# Reviewing a minibinder for an arthropod mitochondrial Hsp75-like protein

The binder covers a mostly helical surface on an arthropod protein annotated as heat shock protein 75 kDa, mitochondrial-like. Two helical stretches and their adjoining loops present a mix of nonpolar, polar and charged side chains. All structures and effects on binding described here come from computation, not experiment.

The target sequence, possibly a single domain: IFIIITFFFVGDDSLKRSEINDLSAWIKEKLGDKVAAVTATSRLESHPCVVTVEEMAAARHFIRTQSHSVSEDRRYAILQPKFEINPKHPIIKKMYTLMGTNPVLGELLAKQLFANSMVGAGLVEDPRTLLTSMNDLLVKALEKH

The 69-residue starting binder: QRRERREYLRFMRRIKRVFEREGDREEARRQDRRFGRYFRRLIRRGRRRGGRRRDDDEEDEEELDEIIA

The two are predicted to dock like this:
Amino acid sequence: IFIIITFFFVGDDSLKRSEINDLSAWIKEKLGDKVAAVTATSRLESHPCVVTVEEMAAARHFIRTQSHSVSEDRRYAILQPKFEINPKHPIIKKMYTLMGTNPVLGELLAKQLFANSMVGAGLVEDPRTLLTSMNDLLVKALEKH
Amino acid sequence: QRRERREYLRFMRRIKRVFEREGDREEARRQDRRFGRYFRRLIRRGRRRGGRRRDDDEEDEEELDEIIA
Repeated sequence: IFIIITFFFVGDDSLKRSEINDLSAWIKEKLGDKVAAVTATSRLESHPCVVTVEEMAAARHFIRTQSHSVSEDRRYAILQPKFEINPKHPIIKKMYTLMGTNPVLGELLAKQLFANSMVGAGLVEDPRTLLTSMNDLLVKALEKH
Repeated sequence: QRRERREYLRFMRRIKRVFEREGDREEARRQDRRFGRYFRRLIRRGRRRGGRRRDDDEEDEEELDEIIA
């Protein structure tokens, strides 16, 4: 009974192609040079997004051995991450709505999802850097209008 | 496995270009040494399987040498 009330639902309805294009371009604008591309993927079922790089093992080796000696801009130029979004995921669909209704919150969400995906890919040397951005996101999400 | 090695060489070339474009030759050499050691371990692991891998190994080692030259 307790579990029935709290289940998550990932619907089959996807953003339309035009909505995917608009959202992907908007995310690319907000993330800037940190990503090489923002694209949609159908291969994720339960996850909203993922980051990939062309050679993950080499990239992880680079991060483990060199990241404190390399500027952030240089690191992204080397990694060239691709940010892949799931157009069926509720978070991604909500982000599309936020583009028009609350773009400050939408931008914080996109940045947080990207940062989380970078940690999940093993491409971040210190995941504690996520704490400030997550708190900013929570503050903005809890604001009243 | 050979595809993995070629992708790794492409990553090494990108690192080298980024550091050289910014003029940091010492860091580029440090990167070459670290990734070169790892790449040679990949080649040695492949040799245990036999076959005509020696010719491929020589080509890949030549490309590595070209990158780190």

Each candidate is made from the running best and compared with it. Position numbers in changes always refer to the binder.

## R to A at position 14, F to Y at position 35

This candidate removes a positive charge from the binder's first helix and adds a hydroxyl to a ring on its second. The starting design has no reliable placement on the target, so neither old residue has known contacts. The model suggests that the pair leaves affinity lower than before. The variant is also unplaced, so contacts offer no explanation, and the starting design stays.

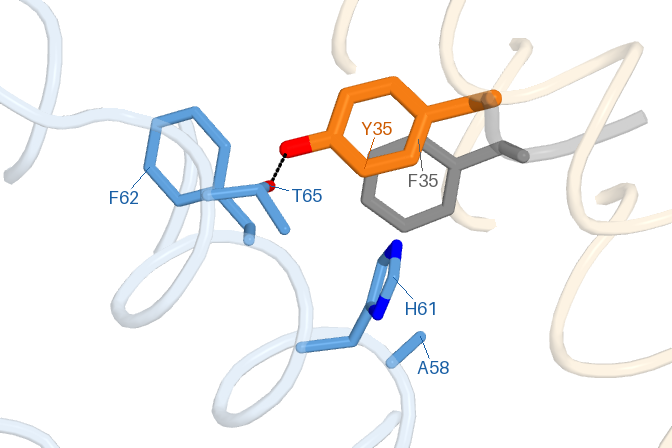
F to Y at position 35 with target A58, H61, F62 and T65; in close-ups, the old side chain is gray, the new one orange and target residues blue. Each close-up shows one of several predicted models, with close polar atoms joined by dashes; the discussion ignores those that don't recur across predictions.

## Y to H at position 8

Binder Y8, on the first helix, likewise has no assignable partner. With histidine here, predicted binding improves. The binder now takes a defined position, with H8 against target A58. The smaller ring may let the helix settle closer to the surface. This becomes the running best.

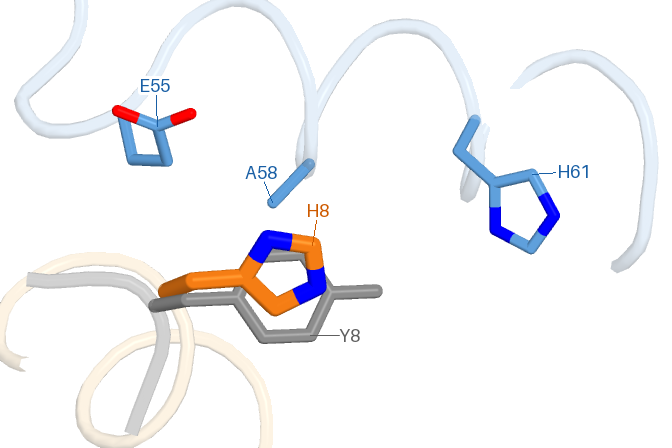
Y to H at position 8 with target E55, A58 and H61.

## E to V at position 4, E to D at position 27, Q to V at position 31, R to L at position 34

Binder E4 grazes target E55. On the second helix, E27 brushes target Q66, Q31 hydrogen-bonds to it and R34 rests against it. The variant is predicted to bind much less strongly. It has no dependable placement and is dropped. Valine cannot make the side-chain hydrogen bond of Q31, but any of the changes could contribute.

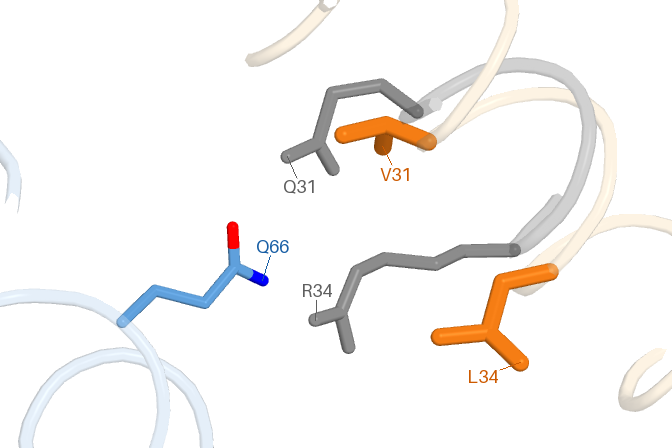
R to L at position 34 and Q to V at position 31 with target Q66, overlaid on the earlier design's pose.

## E to M at position 4, R to F at position 10

Binder E4 lies at the fringe of target E55, while R10 forms a salt bridge with target E54. Introducing these nonpolar residues is expected to lower binding. The model can no longer place the binder, perhaps because an acidic edge of the target loses a positive partner. Neither change is kept.

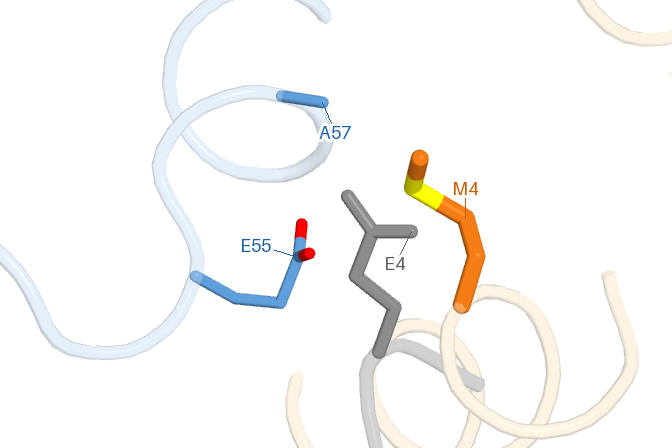
E to M at position 4 with target E55 and A57.

## R to V at position 14, R to E at position 34

Binder R14 pairs with target E54, hydrogen-bonds to the backbone of I78 and lies against Q80. Binder R34 contacts target Q66. The model suggests that these changes leave affinity far lower. No clear placement survives, and both are discarded. Valine has neither the reach nor the charge to replace R14, a plausible cause alongside the charge reversal at 34.

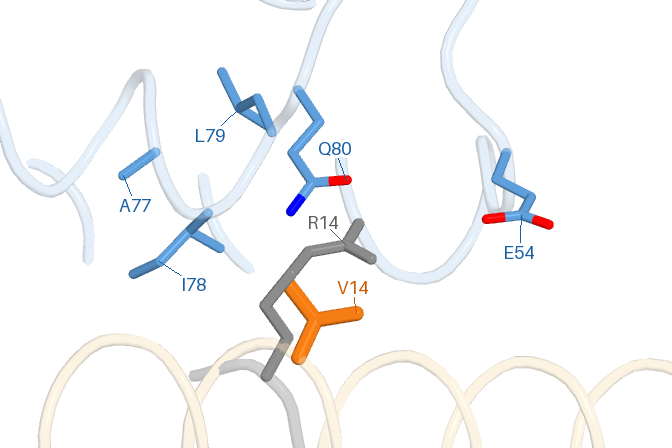
R to V at position 14 with target E54, I78 and Q80.

## E to R at position 4, R to W at position 14, E to Q at position 22, R to K at position 34

Binder E4 skims target E55, R14 engages E54, I78 and Q80, and R34 leans on Q66. Binder E22, late in the first helix, forms a salt bridge with target R74. With these changes, predicted binding weakens sharply. The placement becomes uncertain, possibly because the charge pairs at 14 and 22 vanish together. The running best stands.

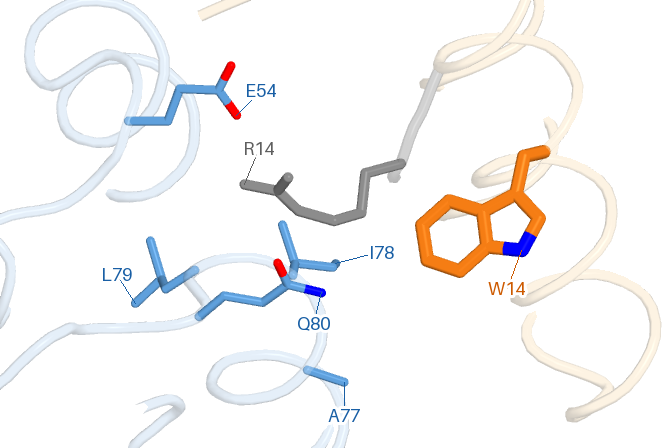
R to W at position 14 with target E54, I78 and Q80, overlaid on the earlier design's pose.

## E to D at position 22, R to V at position 52

Binder E22 lies against target R74 and pairs with its charge, while R52, in a loop, has no lasting target contact. The variant probably binds more strongly, according to the model. D22 keeps both interactions, and V52 remains unengaged.

The binder also shifts. Its R10 gains a salt bridge with target E55 and F11 gains contact there, while E7 and R14 let go of target E54. The shorter acid may encourage this seating, though the loop change could also matter. Both carry forward.

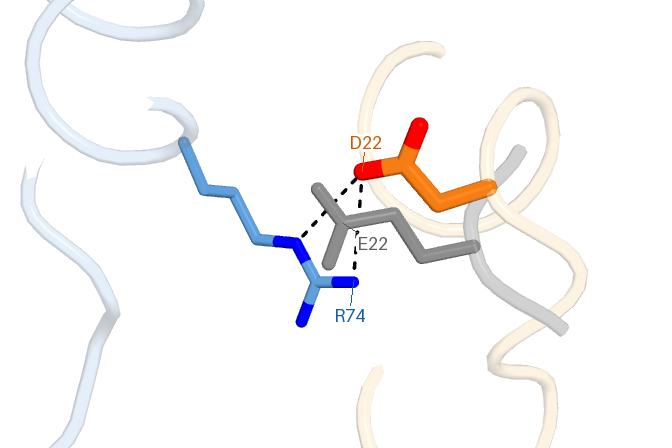
E to D at position 22 with target R74.

## I to F at position 15, F to Y at position 19

On the binder's first helix, I15 touches target I78, and F19 sits against target V70 and R74. Introducing these larger side chains is predicted to lower binding. F15 still meets I78, while Y19 trades V70 for I78. A hydroxyl may suit the nonpolar spot by V70 poorly, or F15 may be too bulky. The pair is set aside.

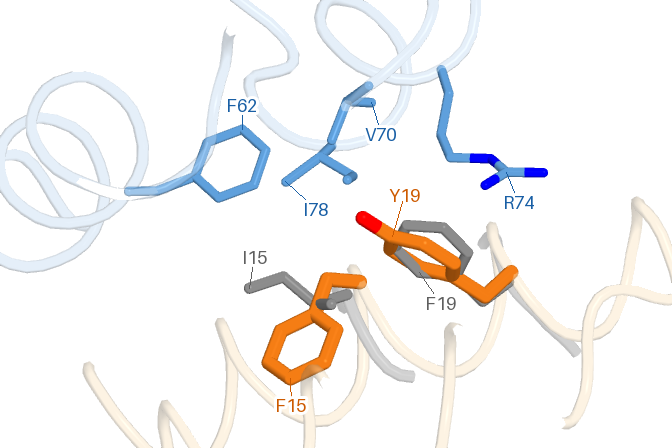
F to Y at position 19 and I to F at position 15 with target F62, V70, R74 and I78.

## F to Y at position 19, D to L at position 22

Binder F19 contacts target V70 and R74, and D22 pairs with R74. The model suggests that this combination leaves affinity lower. Y19 again exchanges V70 for I78, L22 touches R74 without a salt bridge, and binder V18 loses R74. Tyrosine is a repeat suspect, but the missing charge is equally plausible. Neither change stays.

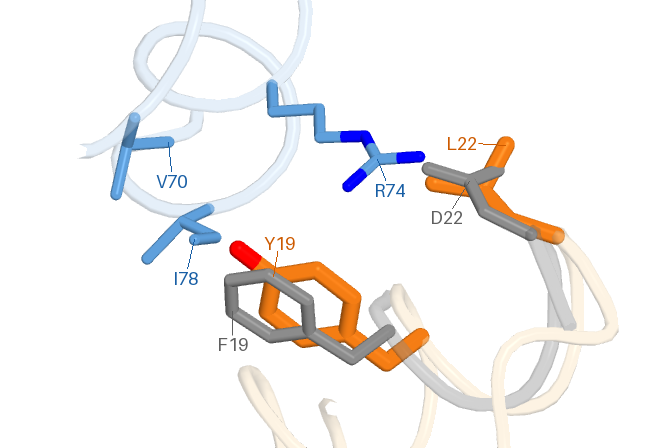
F to Y at position 19 and D to L at position 22 with target V70, R74 and I78.

## F to Y at position 11, R to D at position 21

Binder F11 nestles among target E55, A58, A59, F62 and I78, whereas R21 only grazes target A77. With these changes, computed binding weakens greatly. The variant cannot be placed reliably and is dropped. Burying a hydroxyl in a largely nonpolar pocket seems the likelier problem, although D21 is not tested separately.

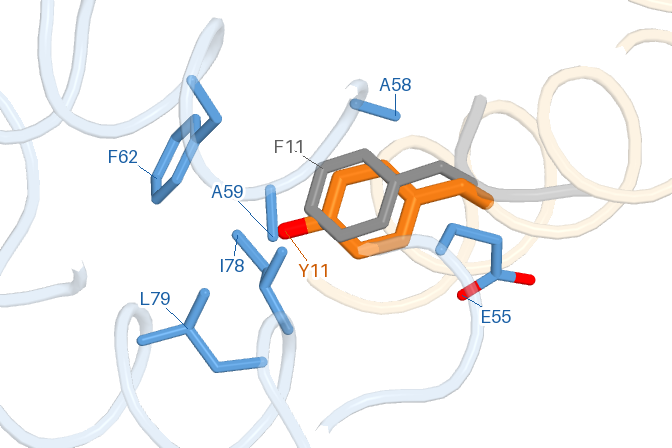
F to Y at position 11 with target E55, A58, A59, F62 and I78.

## I to M at position 15, Q to S at position 31

Binder I15 rests on target I78, and Q31 hydrogen-bonds to target Q66. The variant is predicted to bind more strongly. M15 reaches target F62 as well as I78, and S31 preserves the hydrogen bond. Binder E27 gains hydrogen bonds to target Q66 and S69, while R34 leaves Q66. Flexible methionine may fill the nonpolar gap better while serine makes room for E27. Both join the running best.

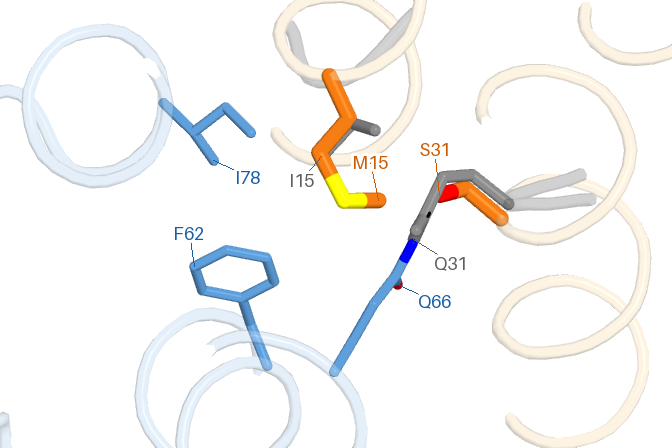
I to M at position 15 and Q to S at position 31 with target F62, Q66 and I78.

## R to E at position 10, F to I at position 11, D to N at position 22, E to M at position 27

Binder R10 forms salt bridges with target E54 and E55, F11 fills its pocket, D22 pairs with target R74, and E27 hydrogen-bonds to target Q66 and S69. Introducing these changes is expected to lower binding substantially.

E10 puts negative charge beside E55, I11 misses target A59 and F62, N22 loses the salt bridge, and M27 merely touches S69. Binder F19 and D24 also lose R74. These losses presumably outweigh new contacts by binder H8 and R14, and the candidate is discarded.

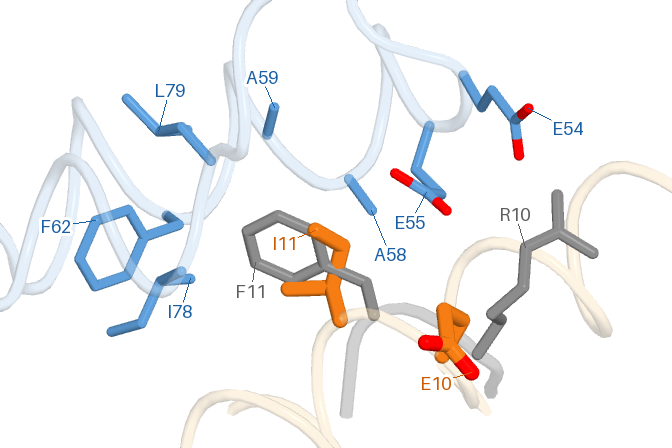
F to I at position 11 and R to E at position 10 with target E54, E55, A59, F62 and I78.

## F to S at position 35, I to V at position 68

Binder F35 lies against target H61 and F62, while I68, on the third helix, has no persistent target contact. The model suggests that the pair leaves affinity lower. S35 gives up both rings for a hydrogen bond to target Q66, and binder D24 and E27 lose R74 and Q66 respectively. The new bond probably cannot replace the aromatic packing. The running best is unchanged.

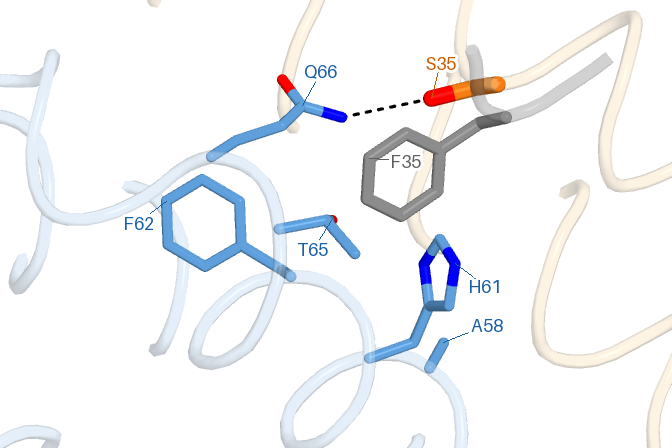
F to S at position 35 with target H61, F62 and Q66.

## E to D at position 27

Binder E27 hydrogen-bonds to target Q66 and S69. With this side chain one carbon shorter, predicted binding weakens sharply. D27 makes neither bond and instead forms a salt bridge with target R74. Since the charge is unchanged, reach appears to matter here, and another acid on R74 seems poor compensation. E27 stays.

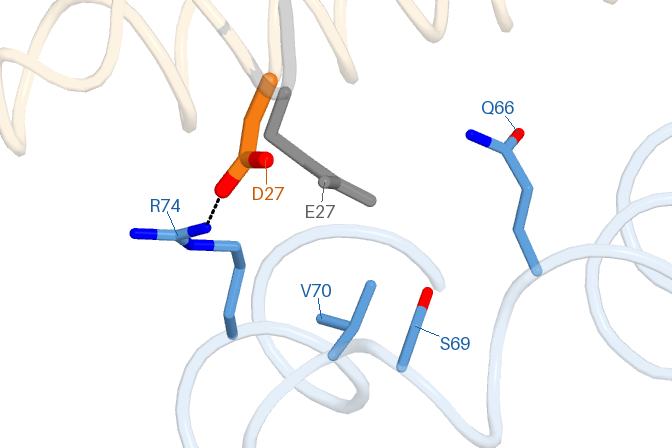
E to D at position 27 with target Q66, S69 and R74.

## R to K at position 14, F to L at position 35

Binder R14 pairs with target E55, bonds to the I78 backbone and touches Q80, while F35 contacts target H61 and F62. The variant probably binds far less strongly, by the model's estimate. K14 retains only the salt bridge, L35 has no stable contact, and binder E27 loses both hydrogen bonds. Despite some packing gained elsewhere, charge and hydrophobicity alone seem insufficient without the shapes of arginine and phenylalanine. Both changes are dropped.

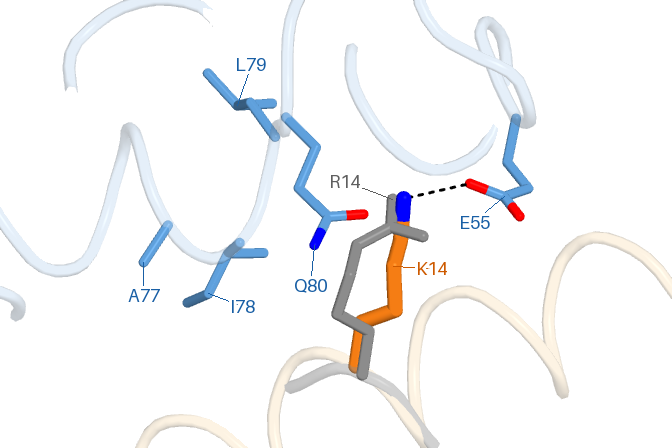
R to K at position 14 with target E55, I78 and Q80.

## E to R at position 4, F to L at position 19, D to L at position 22, R to G at position 30

Binder E4 brushes target A57, F19 spans V70, R74 and I78, and D22 pairs with R74. Binder R30 has no regular partner. Introducing this set is predicted to lower binding greatly. The binder loses its defined placement, perhaps because two partners of R74 change while glycine loosens the second helix. Nothing is retained.

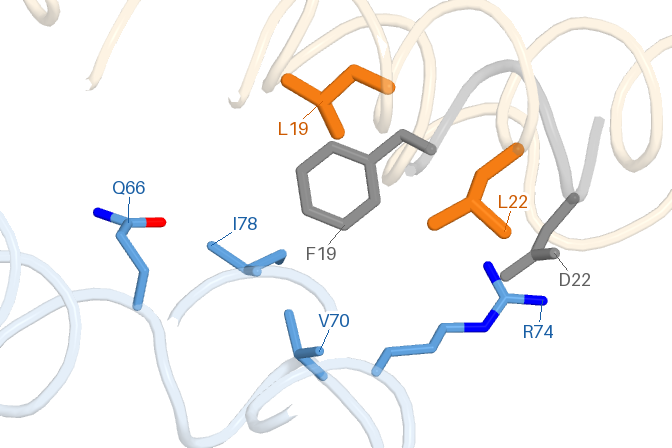
F to L at position 19 and D to L at position 22 with target V70, R74 and I78.

## F to A at position 11, D to M at position 22, R to G at position 34, Y to K at position 38

Binder F11 occupies its pocket and D22 pairs with target R74. On the second helix, R34 touches target T65 and Y38 touches target H61. The model suggests that these changes leave affinity far lower. No trustworthy placement remains, and the candidate is set aside. Emptying the pocket is a likely contributor, though all the changes remove interacting groups.

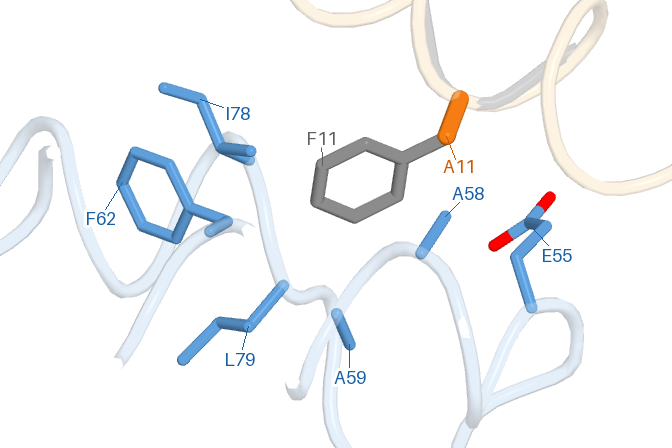
F to A at position 11 with target E55, A58, A59, F62 and I78, overlaid on the earlier design's pose.

## E to Q at position 27, R to L at position 34, F to V at position 39, E to L at position 61

Binder E27 hydrogen-bonds to target Q66 and S69, and R34 rests on target T65. Binder F39 and E61, on the second and third helices, have no sustained target contact. With these changes, predicted binding improves.

Q27 keeps the S69 bond, L34 lies against Q66, and V39 and L61 stay unengaged. Binder E4 and H8 now pack against target A57, and E7 bonds to its backbone. Glutamine preserves the reach of glutamate, and the first helix may sit more snugly, but no single change can be credited. All carry forward.

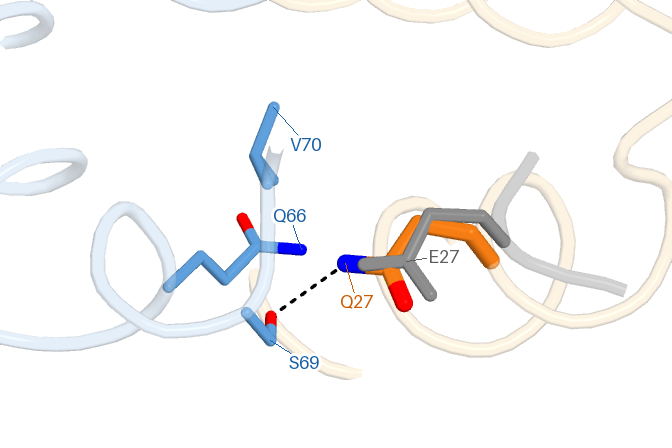
E to Q at position 27 with target Q66, S69 and V70.

## The resulting design

That candidate is the best overall, with a confidently modelled interface and far stronger predicted binding than the start.

Its sequence: QRRERREHLRFMRRMKRVFERDGDREQARRSDRLFGRYVRRLIRRGRRRGGVRRDDDEEDLEELDEIIA

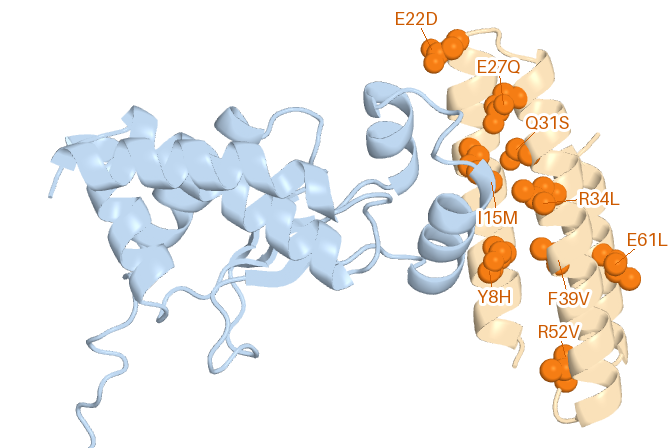
The final complex, with the target pale blue, the binder pale orange and side chains that differ from the start as orange spheres.

## What this target wants from a binder

The predictions favor a first helix with a nonpolar center and charged flanks. Binder F11 fills the pocket around target A58, A59, F62 and I78, with flexible M15, V18 and aromatic F19 extending the cover toward target V70 and R74. On one side, binder R10 and R14 meet target E55, and R14 also reaches the I78 backbone. On the other, binder D22 and D24 pair with target R74. Histidine at position 8, beside target A57, A58 and H61, is the one gain traced to a single change.

On the second helix, the predictions favor a long polar residue at 27 to reach target S69, and aromatic rings at 35 and 38 against target H61, with F35 also meeting F62. Leucine at 34 is accommodated beside target Q66.

The clearest thing to avoid is aspartate at 27. Candidates also fare worse in the model whenever they replace R10, F11, R14, F19 or F35, or remove the negative charge at 22, although each of those changes comes with others and its individual cost is uncertain.